# Design review: a nanobody against the 21 kDa protein-like target from Typha

Target sequence: MEVQTTTLLVLLFFGSISCNAARVYDSKKATTNANDDFITLSCQNTTYPRTCVASLSGFSSTIRSSLLELSRAAVSVTLTAAVDTSALVNRLSTKGALTPQEAAAVEDCVAMVGNSVKELEKSLDAMEGLRRSWEAVAVENVQTWVSAALTDENTCMGGFEGGDVDGVVKRVVRRHVVGLAQLTSNALALLAGLSNSSP

Starting nanobody, numbered sequentially along the chain like the target: QVQLQESGGGLVQAGGSLRLSCAASGRTDYIHRIGWFRQAPGTEREFVAAIRWNSGTTYYADSVKGRFTISIDKAKNTVYLQMNSLKPEDTAVYYCAAKSISSPSFTYDYWGQGTQVTVSS

Predicted structure:
Amino acid sequence: MEVQTTTLLVLLFFGSISCNAARVYDSKKATTNANDDFITLSCQNTTYPRTCVASLSGFSSTIRSSLLELSRAAVSVTLTAAVDTSALVNRLSTKGALTPQEAAAVEDCVAMVGNSVKELEKSLDAMEGLRRSWEAVAVENVQTWVSAALTDENTCMGGFEGGDVDGVVKRVVRRHVVGLAQLTSNALALLAGLSNSSP
Amino acid sequence: QVQLQESGGGLVQAGGSLRLSCAASGRTDYIHRIGWFRQAPGTEREFVAAIRWNSGTTYYADSVKGRFTISIDKAKNTVYLQMNSLKPEDTAVYYCAAKSISSPSFTYDYWGQGTQVTVSS
């Protein structure tokens, strides 16, 4: 079985045979190896490096070796997760099958994730402007907005820390919001690199 | 996934008007912007106008400012390009395109098939 299961077995047992199978798949990915290396190296500076690589590796040919494009991609995938999370919490808020404590916590998350979406949209718009004309103030504004988005996401998660909301609703909401917060944190770390490396 | 369908192209005399429509379907909650582009034979595709899906903010190429108006009806998921005072140099295939929030490069990733606009003198 050439591809599906051999990754684990090949890593455990093979040298030269792994090279032959890797050579076939490496030729399909050889043109993107330098771009993948840039993403991996840049993601080392984030709090969640594996999440960072996983979220961005599909865009390696678009990002190439541009920290600006990497950071824009990170904001983009984060905004996508925020939109999906907002849709989730809005559906939960409107379905009407919540305890009063759950309804209060979900409603807080509707507001907080909604704010996160707004901050991330502004960030993406401002980053398009940086492609045309570098402005340190625009970079600072983006960093501020993404930081505010992270704060709002953390506030949403904080609303579920009481035991009176334990249950399936809490688990579903926290899974999505924790994932969103990790993406937001990684984006913020990458954005910090823009201040360090650009005029 | 966003799908786009243009309509409204045709033949018109110089000085005339046409209205193009761009109907969006699929994950329209991911749309950040809808833009119109055009391409004449032997040329590169050029930007014409764009509108932000949520805010309604508009952008125009200098060559069409004052003559073209872009608008949106979000209830119908449709963007319109009203083209007035048409000139022979406006002759092209017009494409609508969507810039998705999910695009890492923040570029137009989704394109319609195009609609022909021909302005005769």

All structures and binding effects here are computed, and only experiments could confirm them.

## Aspartate in place of Ser102

The binder's Ser102, in CDR3, only grazes target Phe59, Ser76 and Thr80. Aspartate here is expected to reduce affinity sharply, so the starting design remains the running best. The variant has no reliable binding pose, perhaps because a carboxylate loses water beside these uncharged residues without finding a positive partner.

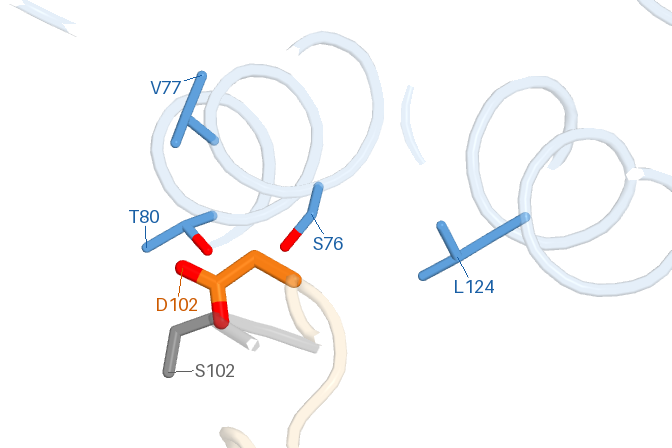
Aspartate in place of binder Ser102, overlaid on the earlier pose near target Ser76, Val77, Thr80 and Leu124, with the old side chain gray, the new one orange and the target blue. Throughout, dashed lines are the polar contacts of just the one model drawn; the description keeps to bonds found in a majority of the models.

## Lysine in place of Arg33

In CDR1, the binder's Arg33 forms a salt bridge with target Glu128. Lysine is expected to enhance affinity, and this variant becomes the running best. Lys33 bridges both Asp125 and Glu128, suggesting that its compact charged tip fits between the acids better. Binder Asp29 now also lies near the like charge of target Asp84.

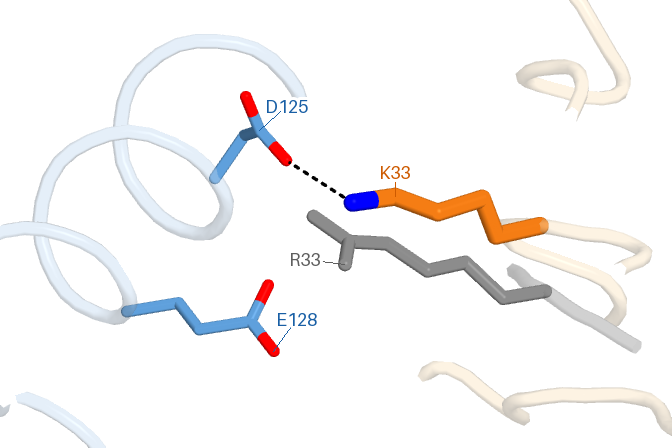
Lysine in place of binder Arg33, with target Asp125 and Glu128.

## Asparagine in place of Ser103, glutamate in place of Ser105

Binder Ser103 brushes target Arg72 and Ser76, while Ser105 makes a backbone hydrogen bond to Arg131. A large loss of affinity is expected from the pair, which is dropped. No dependable pose emerges, despite the arginines that might attract a glutamate. The loop may need small residues here, but either substitution could be responsible.

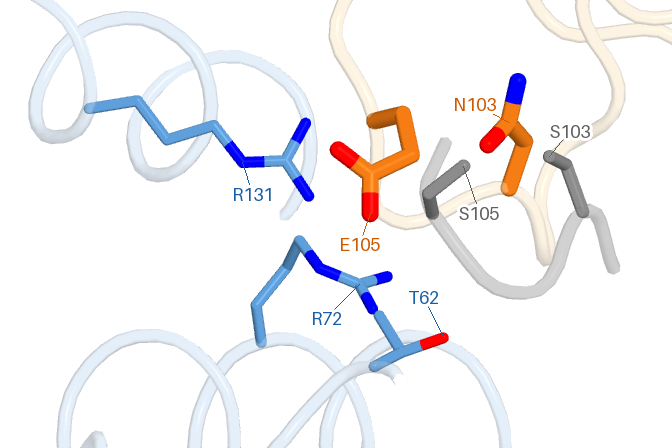
Asparagine and glutamate in place of binder Ser103 and Ser105, overlaid on the earlier pose near target Thr62, Arg72 and Arg131.

## Tyrosine in place of Phe106

The binder's Phe106 rests against target Arg72, Leu124 and Glu128. Tyrosine is expected to reduce affinity and is set aside. The ring now lies against Arg131, and the hydrogen bonds from binder His32 and Ser105 disappear, although Arg52 and Tyr59 gain contacts. In this setting, the added hydroxyl may not fit where phenylalanine sits.

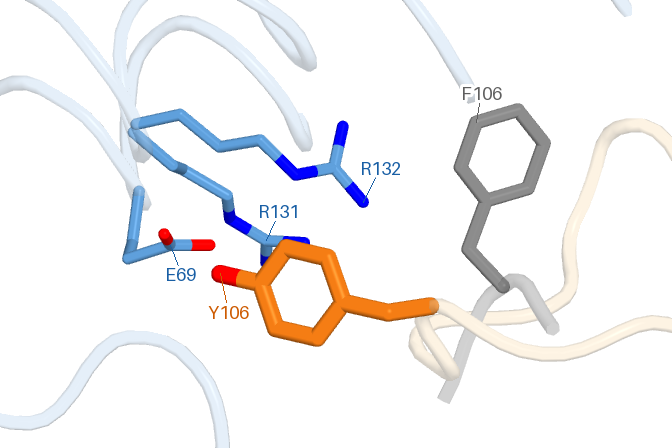
Tyrosine in place of binder Phe106, with the old binder overlaid on the new pose, near target Glu69, Arg131 and Arg132.

## Tryptophan in place of Tyr30, glutamine in place of Tyr59

Binder Tyr30 covers target Thr80, Val83 and Asp84 and hydrogen-bonds to that aspartate; Tyr59, in CDR2, just reaches Asp125. Expected affinity falls steeply, and both tyrosines stay. The variant cannot be placed with confidence. Losing Tyr30's fit and hydroxyl is a plausible cause, though the two effects are not separated.

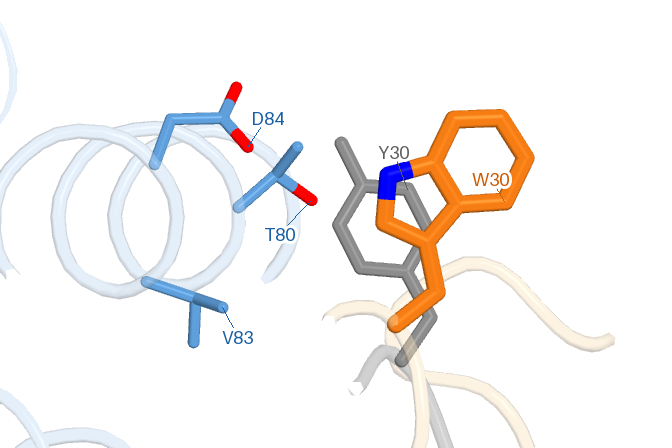
Tryptophan in place of binder Tyr30, with target Thr80, Val83 and Asp84.

## Tyrosine in place of Lys33, leucine in place of Pro104

Binder Lys33 pairs with target Asp125 and Glu128, while Pro104 touches Phe59 and makes a backbone hydrogen bond to Arg72. These substitutions are expected to reduce affinity and are not retained. Leu104 adds packing against Thr62, Arg72 and Ala73, but Tyr33 hardly reaches Asp125, and binder Lys99 loses its bridge to Glu128. The lost charge pairs probably outweigh the extra packing.

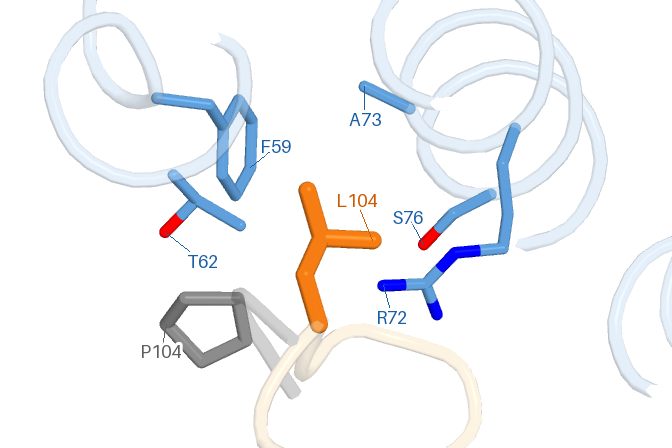
Leucine in place of binder Pro104, with target Phe59, Thr62, Arg72, Ala73 and Ser76.

## Serine in place of Pro104, tryptophan in place of Phe106

Binder Pro104 meets target Phe59 and Arg72, and Phe106 meets Arg72, Leu124 and Glu128. With both replaced, expected affinity is lower, leaving the running best unchanged. Ser104 touches Thr62 and Trp106 lies against Arg131, while binder Arg27 loses its salt bridge to Asp84. A looser loop or a bulkier ring could each have disturbed the fit.

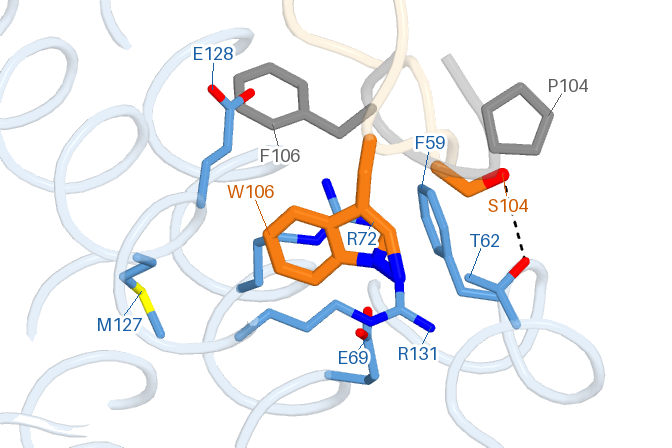
Serine and tryptophan in place of binder Pro104 and Phe106, with the old binder overlaid on the new pose, near target Phe59, Thr62, Arg72 and Arg131.

## Asparagine in place of Ser105, isoleucine in place of Phe106

The binder's Ser105 backbone bonds to target Arg131, and Phe106 contacts Arg72, Leu124 and Glu128. This variant is expected to leave affinity about the same and is not adopted. Both new residues only skim Arg131. New packing by binder His32, Arg52 and Asn54 may compensate, but the contacts do not clearly separate this result from the preceding one.

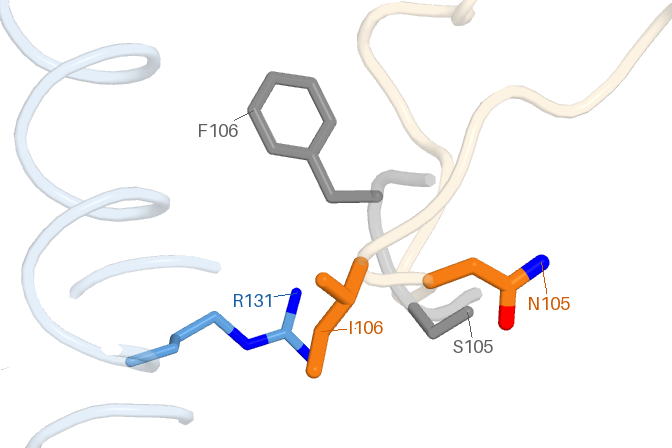
Asparagine and isoleucine in place of binder Ser105 and Phe106, with the old binder overlaid on the new pose, near target Arg131.

## Arginine in place of Asp29

Binder Asp29, in CDR1, sits close to target Asp84, another negative charge. Arginine is expected to enhance affinity greatly and joins Lys33 in the running best. Arg29 lies along Val83 and Ala87 and takes over the salt bridge to Asp84 from binder Arg27. Turning repulsion into attraction, with added packing, apparently outweighs the nearness of target Arg91 and the loss of binder Lys99's salt bridge.

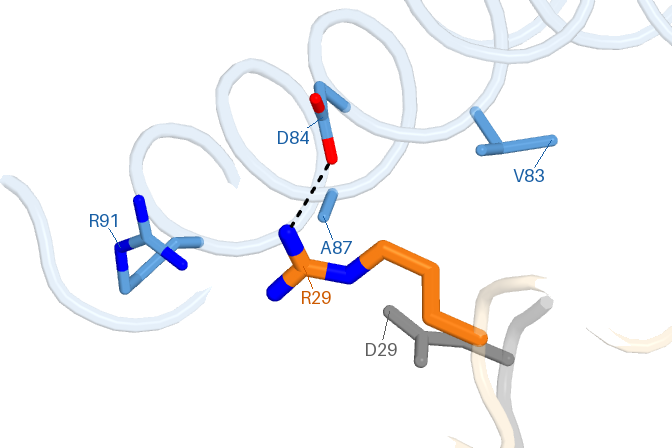
Arginine in place of binder Asp29, with target Val83, Asp84, Ala87 and Arg91.

## Asparagine in place of Lys33

The binder's Lys33 still bridges target Asp125 and Glu128. Asparagine is expected to reduce affinity substantially, so lysine stays. Asn33 makes no lasting contact with the target. It is probably too short to reach the acids, and its polarity cannot replace a positive charge.

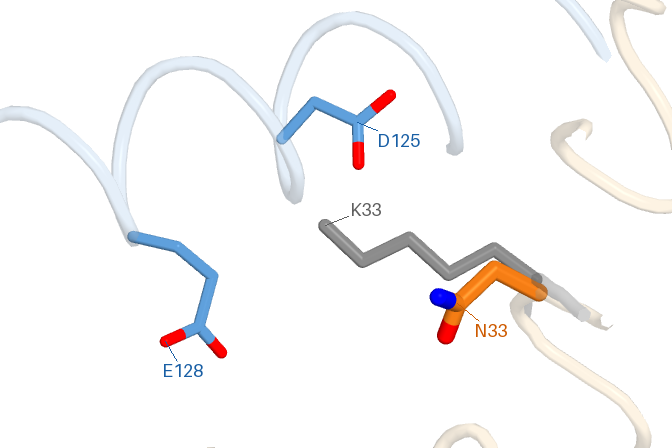
Asparagine in place of binder Lys33, with target Asp125 and Glu128.

## Valine in place of Ile101

In CDR3, binder Ile101 nestles against target Ser76, Leu79 and Val83, with a backbone hydrogen bond to Ser76. A steep drop in affinity is expected with valine, which is discarded. Val101 keeps the hydrogen bond but packs only against Leu79. Removing a single carbon seems to leave this hydrophobic patch underfilled.

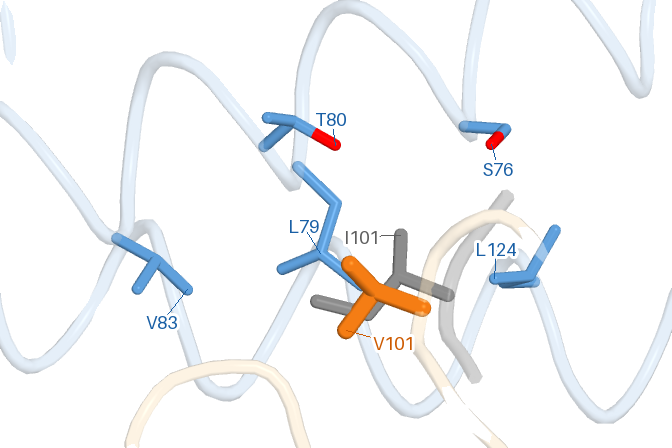
Valine in place of binder Ile101, with target Ser76, Leu79, Thr80, Val83 and Leu124.

## Leucine in place of Lys33

This variant puts a hydrophobic side chain where binder Lys33 pairs with target Asp125 and Glu128. It is expected to reduce affinity greatly and is not carried forward. Leu33 holds no persistent target contact. Taken with the asparagine and tyrosine variants, this suggests the position needs a positive charge.

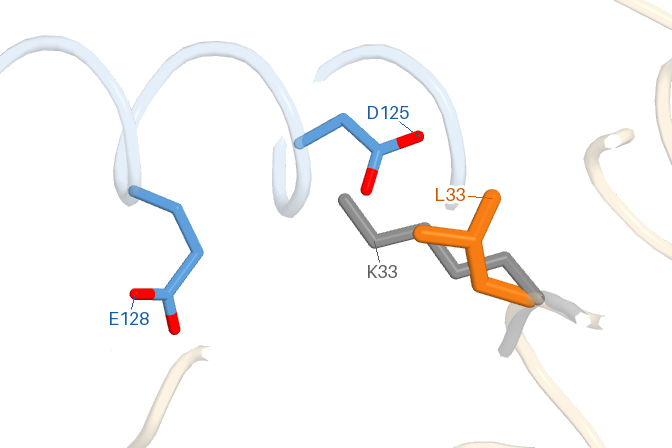
Leucine in place of binder Lys33, with target Asp125 and Glu128.

## Phenylalanine in place of His32, tyrosine in place of Phe106

In the running best, binder His32 lies against target Glu121, Leu124 and Asp125. Phe106 now touches Arg131 and Arg132, with a backbone hydrogen bond to the latter. Together the substitutions are expected to enhance affinity, and both are kept.

Phe32 extends the packing to Glu128, Tyr106 rests on Arg131, and binder Lys99 regains its bridge to Glu128. The larger, less polar ring at 32 may cover the helix better. Tyr106 alone lowered predicted affinity earlier, but in a different background, so neither substitution can take sole credit.

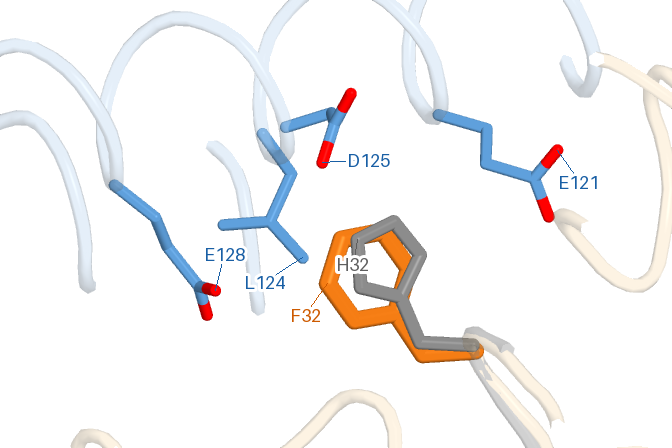
Phenylalanine in place of binder His32, with target Glu121, Leu124, Asp125 and Glu128.

## Glutamate in place of Lys99, leucine in place of Ser102

Binder Lys99 bridges target Glu128 while lying near the like-charged Arg131, and Ser102 lightly touches Phe59 and Ser76. Affinity is expected to be much lower with this pair, so the running best stands. No credible pose is found. Glu99 could repel Glu128 and Leu102 could crowd the surface; either might suffice.

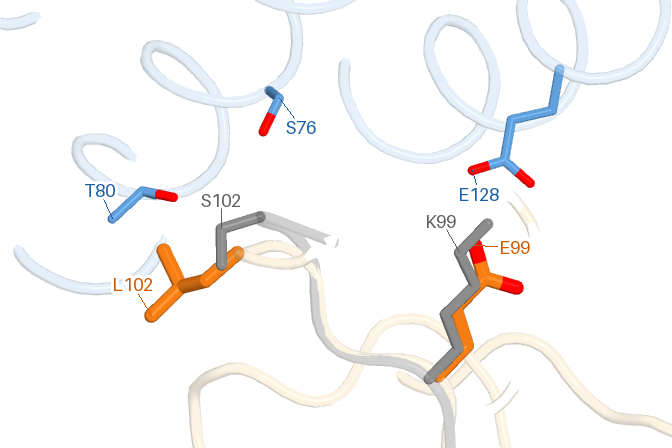
Glutamate and leucine in place of binder Lys99 and Ser102, overlaid on the earlier pose near target Ser76, Thr80 and Glu128.

## Aspartate in place of Arg29, leucine in place of Lys99

Binder Arg29 contacts target Val83 and Ala87 and bridges Asp84, while Lys99 bridges Glu128. Replacing both is expected to reduce affinity sharply, and neither substitution is kept. The pose shifts: Asp29 only grazes Val83, Leu99 has no stable contact, and CDR2 loses backbone bonds to Glu121. Undoing the favorable change at 29 probably contributes, leaving Lys99's share uncertain.

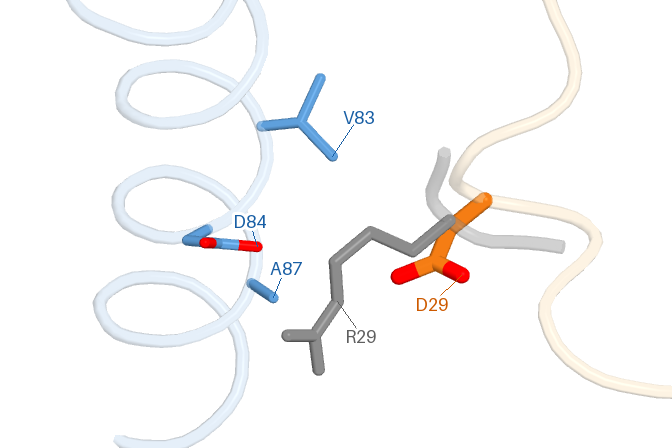
Aspartate in place of binder Arg29, with target Val83, Asp84 and Ala87.

## Tyrosine in place of Asn54, proline in place of Ser100

In CDR2, binder Asn54 touches target Val117 and hydrogen-bonds to Glu121 through both side chain and backbone. Ser100 makes no sustained target contact. The pair is expected to enhance affinity and enters the running best.

Tyr54 keeps the backbone bond and spans Val83 and Val117, while binder Trp53 gains a backbone bond to Glu121. Pro100 stays clear of the target. The gain could come from covering the valines, from proline stiffening CDR3, or from both.

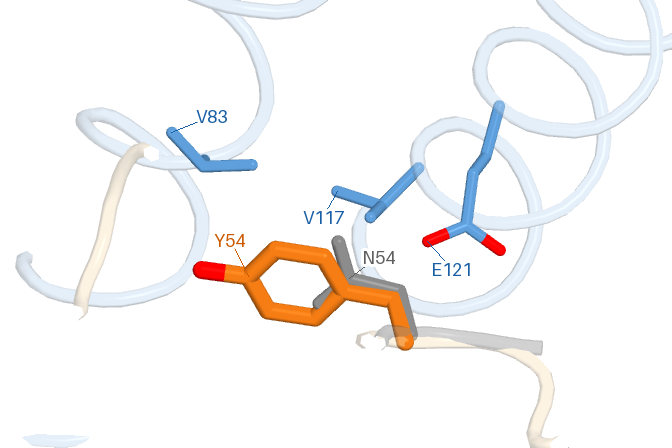
Tyrosine in place of binder Asn54, with target Val83, Val117 and Glu121.

## The resulting design

The best design overall carries Arg29, Phe32, Lys33, Tyr54, Pro100 and Tyr106. Its interface is confidently modelled, and it is expected to bind far more tightly than the starting nanobody.

Final sequence: QVQLQESGGGLVQAGGSLRLSCAASGRTRYIFKIGWFRQAPGTEREFVAAIRWYSGTTYYADSVKGRFTISIDKAKNTVYLQMNSLKPEDTAVYYCAAKPISSPSYTYDYWGQGTQVTVSS

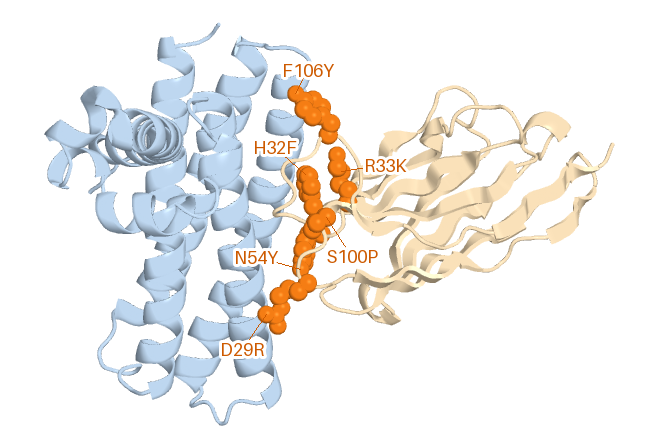
The whole final complex, with the target pale blue, the binder pale orange and side chains that differ from the start as orange spheres.

## What this target wants from a binder

The predictions favor positive side chains facing the target's acidic helical surface: arginine at binder position 29 for Asp84, and lysine at 33 for Asp125 and Glu128. Binder Arg52 and Lys99 reinforce these pairs, though neither is tested alone.

They also favor good coverage of the target's hydrophobic residues. Binder position 101 needs isoleucine's reach to meet both Leu79 and Val83. Aromatic rings at 30, 32 and 54 cover Val83, Leu124 and Val117, although the evidence for them comes from paired substitutions. Backbone hydrogen bonds tie CDR2 to target Glu121 and CDR3 to Arg131, and the preference at binder position 106 remains unsettled.

The predictions argue against aspartate at binder positions 29 and 102, an uncharged residue at 33, and shortening Ile101 to valine. Every variant that introduces an acidic residue loses much predicted affinity, even when target arginines are close by.